# Design review: a nanobody against ketol-acid reductoisomerase

The target is the N-terminal Rossmann domain of ketol-acid reductoisomerase (NADP(+)), or KARI, from Thermosynechococcus vestitus.

Target sequence: ARMYYDADAQLELLKDKTIAIIGYGSQGHAHALNLRDSGLNVVVGLYAGSRSAERARAEGLAVHPVAEAAKMADWIMILLPDEVQRVVYEQEIAPHLQPGNVLSFAHGFNIHFGQIVPPAHVDVVMVAPKGPGHLVRRTYAQGEGVPCLFAVYQDASGQARDLAMAYAKGIGGTRAGILET

Starting nanobody, numbered sequentially along the chain: EVQLVESGGGLVQPGGSLRLSCAASGFTFSTSALSWVRQAPGKGLEWIGRINYRGYAYYNPSLKSLVTISRDNSKNTLYLQMNSLRAEDTATYYCAKGGGNYYDSGSFVGGFDYWGQGTTVTVSS

Structure prediction before any mutation:
């Protein structure tokens, strides 16, 4: 299998997109901070009353309710625990998906097992760092990265593969290598 | 080459209205997101709002009732409509693209790749 690195990915593809990170746990905080530090526009989507909101705001991130973040976004990365992803997706995200949006996950369980069935007009990708969120954040801050897997589940735009690779670059994965699965 | 050129600034009395324009070239305007940012004299940068390629705009909460961002893809032009202007709206107004981040409060964090030269609005009686 071929490994891809920084030269293989074009961060420019994301410069006009708003990326909503839904959830601010271990992976969510790493993705949000790494993408922001890569020069991309990032918002965080959290439930009302979320204890994570203060942490995200202290780092300089804009925090909104999930539905509002989804409305703002061109790219929606769902980084919630698996057991709540379907409900949040159906209630707060799906009504706002438009052609040209990208929907993404850090692993494929809900997509592979049909728990989330996105509209045909959006791209659906996975970008999965092969390490815990604190390592994804720490290595990025040091100028390094954590390797990532990526996959295209649905390519409505014709660009989904390149977009997934650009996202992986934005979180530092192409510094260490990324692999298509 | 990306170019952004603001126009429409000038002197306006309190309570007045003004529409600013940003003429864009050197990129595919119809697929781009664009933002307005301002800087009052002696103050830091303040994010006003952002409009995506579909025409959905979202705003700094403190300015939401005073401003409207729109775009005309046939003219490659971004607009900022401002109403009920106050003395504190005196500022240089910029359009910007490529990245960009801000706090919920509307305070600007930075990170836009491209900026216009700005147009100055003075609100004074």
């Amino acid at each position: 299998a071929r490994m891809y690195y920084d030269a293989d990915a074009q961060l420019e593809l994301l410069k006009d997109k708003t990326i909503a990170i839904i959830g601010y746990g271990s992976q969510g905080h790493a993705h949000a901070l790494n993408l922001r530090d890569s020069g991309l526009n990032v918002v965080v989507g959290l439930y009302a009353g979320s204890r994570s909101a203060e942490r995200a705001r202290a780092e300089g991130l804009a925090v909104h309710p999930v539905a509002e973040a989804a409305k703002m976004a061109d790219w929606i990365m769902i980084l919630l625990p698996d057991e709540v992803q379907r409900v949040v997706y159906e209630q707060e995200i799906a009504p706002h998906l438009q052609p040209g949006n990208v929907l993404s996950f850090a692993h494929g369980f809900n997509i592979h097992f049909g728990q989330i069935v996105p509209p045909a007009h959006v791209d659906v990708v996975m970008v999965a760092p092969k390490g815990p969120g604190h390592l994804v954040r720490r290595t990025y801050a040091q100028g390094e990265g954590v390797p990532c897997l990526f996959a295209v589940y649905q390519d409505a735009s014709g660009q989904a593969r390149d977009l997934a690779m650009a996202y992986a670059k934005g979180i530092g994965g192409t510094r260490a290598g990324i692999l298509e699965t | 080459e990306v170019q952004l050129v603001e126009s429409g600034g000038g002197l306006v009395q309190p309570g007045g209205s003004l529409r600013l324009s940003c003429a864009a070239s050197g990129f595919t305007f119809s697929t781009s997101a664009l933002s307005w940012v301002r800087q009052a004299p002696g103050k830091g940068l303040e994010w006003i709002g952002r409009i995506n390629y579909r025409g959905y705009a979202y705003y700094n909460p403190s300015l939401k009732s005073l401003v409207t961002i729109s775009r005309d893809n046939s003219k490659n032009t971004l607009y900022l409509q401002m109403n009920s202007l106050r003395a504190e709206d005196t500022a240089t107004y910029y359009c910007a693209k490529g990245g960009g981040n801000y706090y919920d409060s509307g305070s600007f964090v930075g990170g836009f790749d491209y900026w216009g030269q700005g147009t100055t609005v003075t609100v004074s009686s």

All structures and changes in binding described here come from computation, not experiment.

## 1. Tyr58Asn

The predicted interaction with the target suffers badly in the Tyr58Asn variant. In the starting design, which serves as the first template, CDR2 residue Tyr58 hydrogen-bonds to target Thr18 and Asn41 and rests against Met72. Asparagine keeps only the Met72 contact. Despite some gains elsewhere, binder Ala33 also lets go of target Asp16, and binder Arg54 loses its salt bridge to target Asp74. The large ring may help seat the binder, and Tyr58 stays.

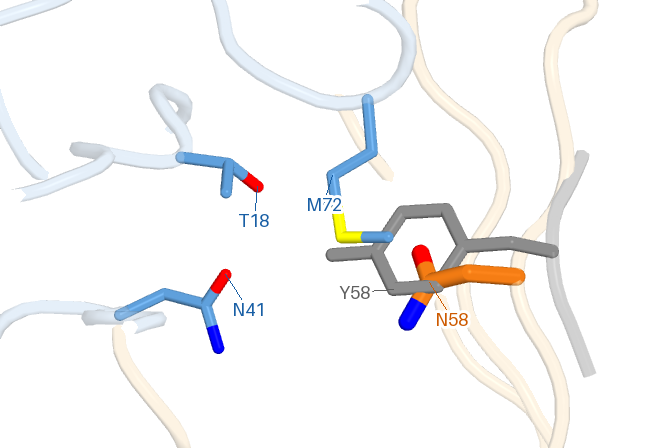
Tyr58Asn, with the old side chain in gray, the new one in orange, and target Thr18, Asn41 and Met72 in blue. In every panel, a dashed line is a polar contact in that particular model; the text counts only contacts that most of the models share.

## 2. Tyr56Glu

Tyr56Glu against the template, in predicted binding: a large advantage to the template. Tyr56 in CDR2 lies against target Lys71 and Met72. Glutamate might seem a natural partner for the lysine, but the variant has no reliable pose. The aromatic face probably suits these long side chains better than a charge does, and the swap is dropped.

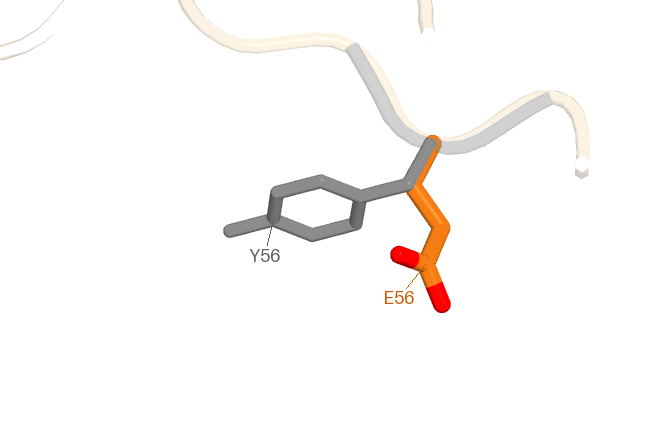
Tyr56Glu, with the old binder laid onto the new pose and no target residue near enough to draw.

## 3. Asn101Met

Given Asn101Met, the binder will likely bind the target far worse. Asn101 in CDR3 sits against target Arg36 and hydrogen-bonds to the backbone of Leu40 and Val42. With methionine, the binder's placement is too uncertain to read new contacts. A flexible, nonpolar chain may be a poor match for this polar spot, and the template is unchanged.

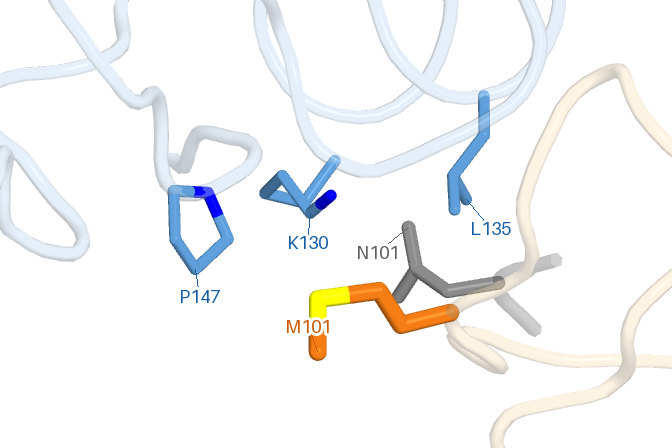
Asn101Met, with the old binder overlaid on the new pose and target Lys130, Leu135 and Pro147 shown.

## 4. Tyr53Trp

The modelled interaction benefits from Tyr53Trp. Tyr53 in CDR2 hydrogen-bonds to the backbone of target Pro99, whereas tryptophan only grazes Asp74 and Pro99. Binder Asp104 also loses its hydrogen bond to the backbone of target Val63. These contacts do not explain the gain. The variant becomes the template.

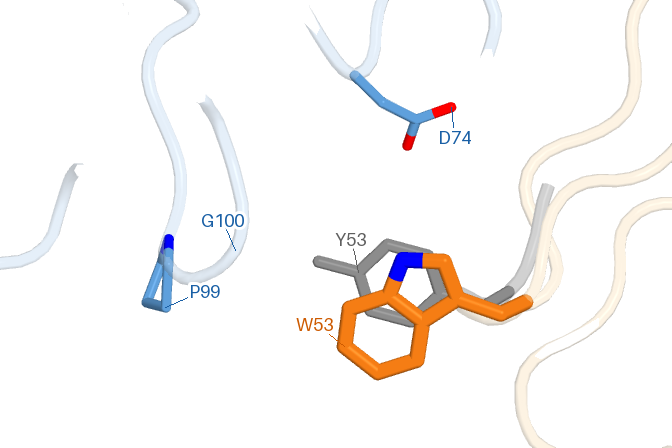
Tyr53Trp beside target Asp74, Pro99 and Gly100.

## 5. Asn101His

Between Asn101His and the template, computed binding is roughly a tie. Histidine stays against target Arg36 but gives up asparagine's hydrogen bonds to the Leu40 and Val42 backbone, and binder Asp113 no longer leans on target Lys15. Those hydrogen bonds appear dispensable or compensated, so their loss alone is unlikely to explain the methionine result. The template keeps Asn101.

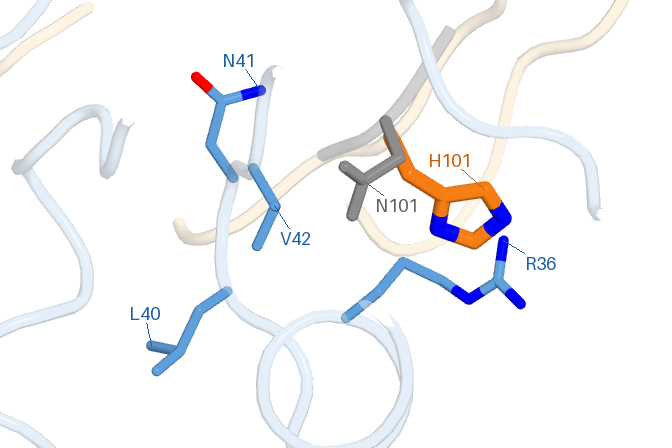
Asn101His with target Arg36, Leu40, Asn41 and Val42.

## 6. Tyr58Trp

With Tyr58Trp, the binder is expected to bind the target better. This CDR2 swap trades tyrosine's hydrogen bonds to target Thr18 and Asn41 for packing across Thr18, while retaining Met72. In CDR1, Ser32 now touches and hydrogen-bonds to target Asp16, and binder Ala33 gains a backbone-to-backbone bond with the same residue. Packing between binder Asp113 and target Lys15 is lost.

Read alongside Tyr58Asn, this suggests that a broad aromatic surface matters more here than the hydroxyl. Trp58 joins Trp53 in the template.

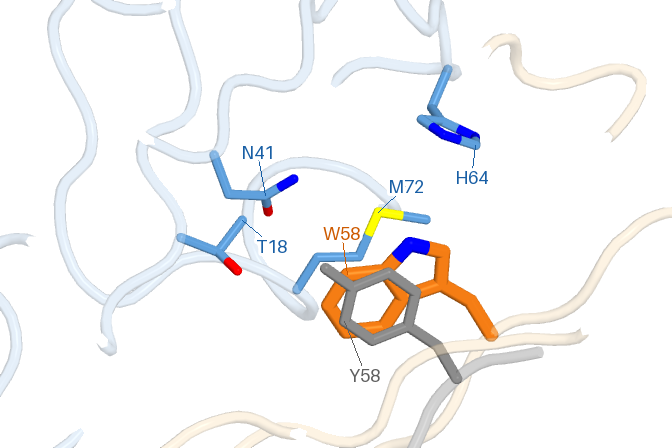
Tyr58Trp among target Thr18, Asn41, His64 and Met72.

## 7. Asn101His with Trp58 present

The predicted interaction benefits slightly when Asn101His is made on the new template. Here Asn101 already lacks its hydrogen bonds to the target backbone and simply rests on target Arg36, as histidine does after the swap. With no such bonds left to lose, a flat ring against the arginine may offer a small edge. His101 is carried forward, a reminder that a swap's effect can depend on its background.

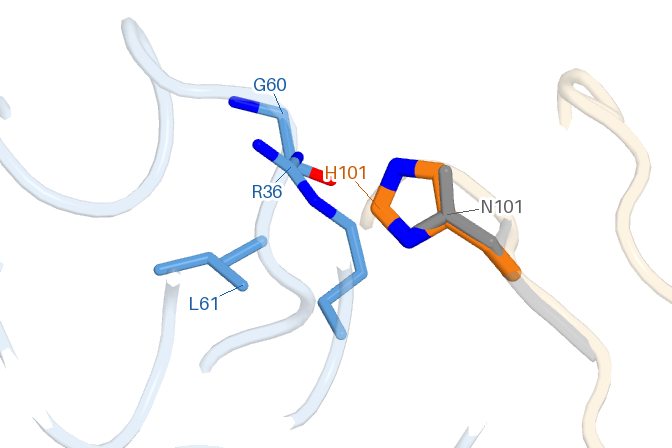
Asn101His with target Arg36, Gly60 and Leu61.

## 8. Gly98Trp

Gly98Trp versus the template: predicted binding heavily favors the template. Gly98 in CDR3 makes only glancing contact with target Lys15 and Asp16, and the tryptophan variant yields no trustworthy pose. Sparse contact need not mean spare room, since the indole may crowd the loop or disturb a shape that glycine permits. Gly98 stays.

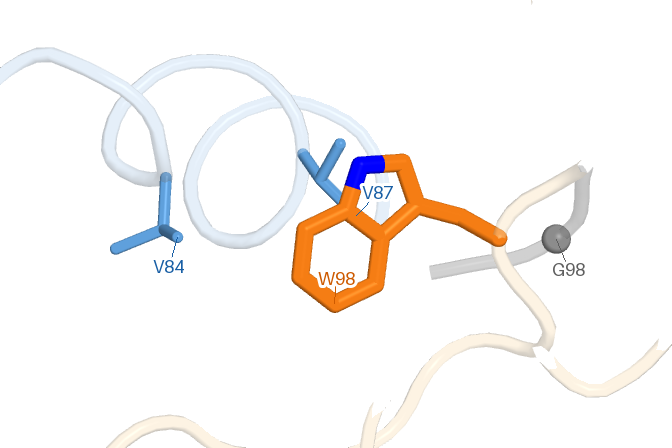
Gly98Trp, with the old binder superposed on the new pose and target Val84 and Val87 drawn.

## 9. Tyr103Thr

If the binder is given Tyr103Thr, it is predicted to bind worse. Either side chain at this CDR3 position lies against target Gly60, and binder Arg54, Lys97 and Gly99 even gain contacts, so the contacts leave the decline unexplained. Possibly a ring covers the exposed backbone at glycine better than a small, branched side chain can. Tyr103 is retained.

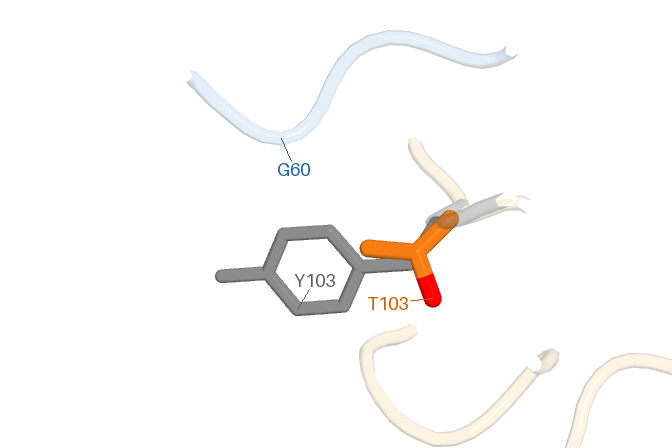
Tyr103Thr next to target Gly60.

## 10. Asp104Met

The computed interaction suffers in the Asp104Met variant. Asp104 in CDR3 nestles against target Arg57 and Ala62, forms a salt bridge with Arg57 and hydrogen-bonds to the Val63 backbone. Methionine offers only packing, against Ala62 and His64. Among other shifts, a backbone hydrogen bond to target Asn41 passes from binder Gly100 to Gly99. Nonpolar contact apparently cannot repay the loss of the carboxylate, and Asp104 stays.

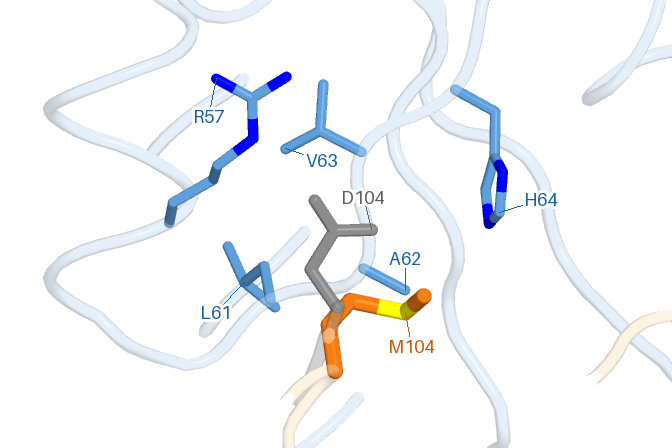
Asp104Met with target Arg57, Leu61, Ala62, Val63 and His64.

## 11. Asp104Ile

Asp104Ile against the template, in modelled binding: advantage to the template. Isoleucine touches only target His64, giving up aspartate's contacts with Arg57, Ala62 and Val63. Binder Arg54 gains contact with target Pro99, while binder Tyr56 loses a hydrogen bond to target Glu68. Branched and unbranched nonpolar chains thus fare alike, which again points to the missing polar interactions. The swap is not kept.

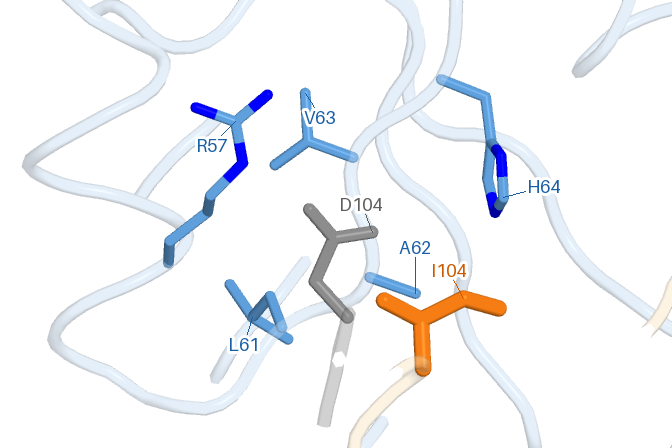
Asp104Ile beside target Arg57 and the stretch from Leu61 to His64.

## 12. Ala33Lys

A binder carrying Ala33Lys will likely bind the target much worse. Ala33 in CDR1 meets target Asp16 through a backbone-to-backbone hydrogen bond. Lysine could in principle pair with that acid, yet no dependable pose emerges. There may be too little room for a long, charged side chain, so the template keeps alanine.

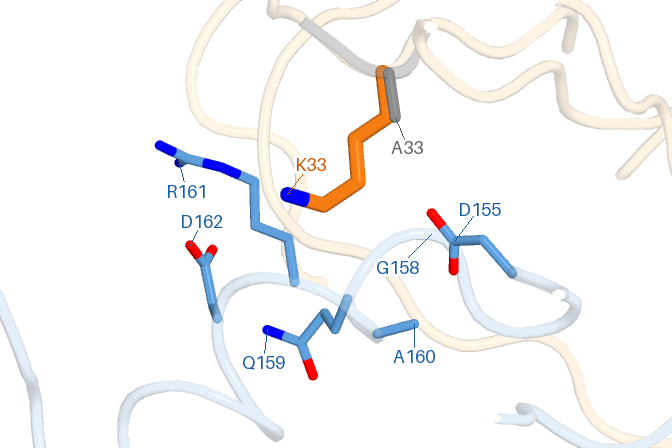
Ala33Lys, with the old binder laid onto the new pose, showing target Asp155 and Gly158 through Asp162.

## 13. Gly100Ser

The predicted interaction suffers severely with Gly100Ser. The backbone of Gly100 in CDR3 hydrogen-bonds to target Asn41, and even this small addition leaves the binder without a well-defined position. The loop may need backbone angles or a close approach that glycine allows and serine does not. Gly100 remains.

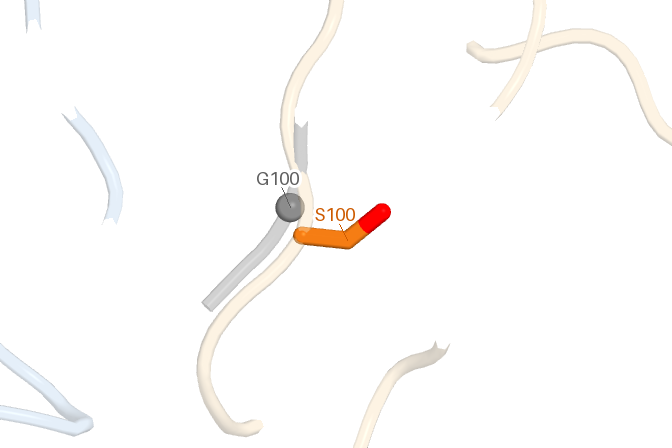
Gly100Ser, with no target residue close enough to be shown.

## 14. Trp58Asn

Trp58Asn versus the template: the template leads by a wide margin in predicted binding. Asparagine at this CDR2 position still reaches target Met72 but loses tryptophan's packing on Thr18, and binder Ser32 and Ala33 release target Asp16. As with Tyr58Asn, removing the ring coincides with lost CDR1 contacts, suggesting that it helps position that loop on the target. Trp58 stays.

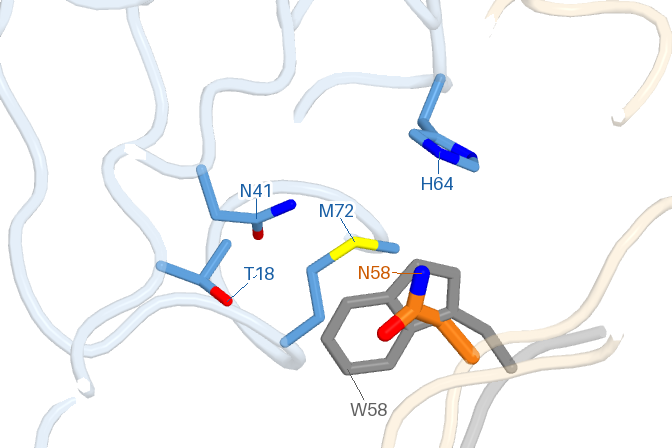
Trp58Asn with target Thr18, Asn41, His64 and Met72.

## 15. Asp104Pro

Given Asp104Pro, the binder is expected to bind far worse. Proline rests on target Gly60 and keeps none of aspartate's contacts with Arg57, Ala62 or Val63. Binder Arg54 and Lys97 pick up contacts, but Ser32 and Ala33 lose their hold on target Asp16. The penalty exceeds that of methionine or isoleucine, perhaps because proline constrains the CDR3 backbone as well as removing the charge. The template stands.

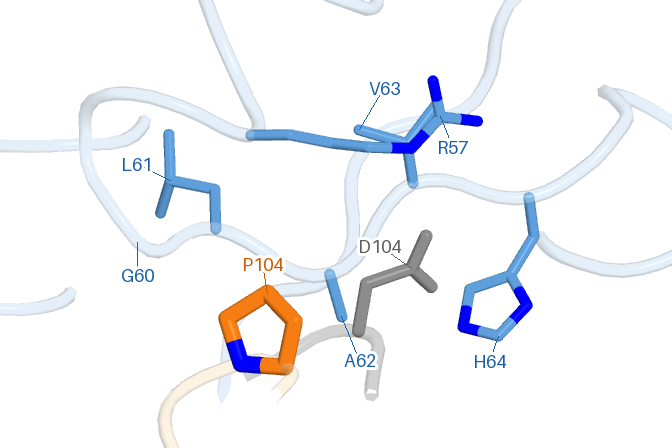
Asp104Pro with target Arg57 and Gly60 through His64.

## The resulting design

The best design is variant 7, which carries Tyr53Trp/Tyr58Trp/Asn101His. It is predicted to bind far better than the starting nanobody, and its interface is modelled with confidence.

Final sequence: EVQLVESGGGLVQPGGSLRLSCAASGFTFSTSALSWVRQAPGKGLEWIGRINWRGYAWYNPSLKSLVTISRDNSKNTLYLQMNSLRAEDTATYYCAKGGGHYYDSGSFVGGFDYWGQGTTVTVSS

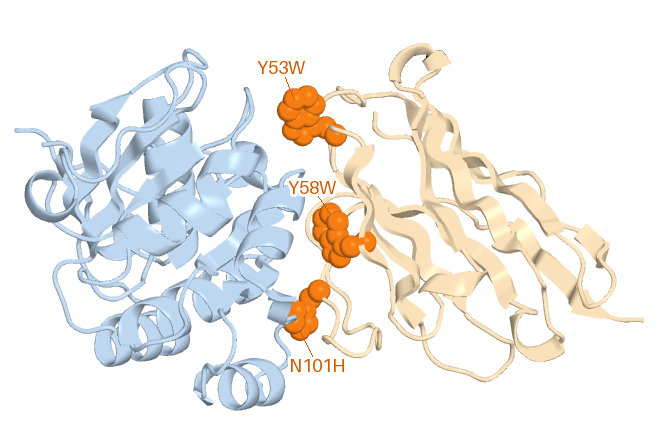
The whole final complex, with the target in pale blue, the binder in pale orange and the Tyr53Trp/Tyr58Trp/Asn101His side chains as orange spheres.

## What this target wants from a binder

The predictions favor large aromatic side chains in CDR2. Binder position 58 does best with tryptophan across target Thr18 and Met72, and position 56 prefers tyrosine to glutamate against target Lys71 and Met72. Tryptophan is also favored at binder position 53. It hydrogen-bonds to target Asp74 in the final model, although that bond is absent when the swap first helps.

In CDR3, the predictions favor Asp104 facing target Arg57 and the Val63 backbone, tyrosine at 103 over target Gly60, and a compact polar residue at 101 against target Arg36. Histidine is narrowly ahead there once Trp58 is present.

Binder Ala33, Gly99 and Gly100 use their backbones to engage target Asp16, Lys15 and Asn41, respectively. The final model also has salt bridges from binder Lys97 to target Asp16 and from binder Asp113 to target Lys15, while binder Arg50 hydrogen-bonds to target Thr18 and Asn41. No variant tests these charged residues or Gly99.

The predictions argue against asparagine at binder position 58, methionine at 101, threonine at 103, and nonpolar residues, especially proline, at 104. They also favor keeping Ala33, Gly98 and Gly100 small, since the larger side chain tried at each sharply lowers predicted binding.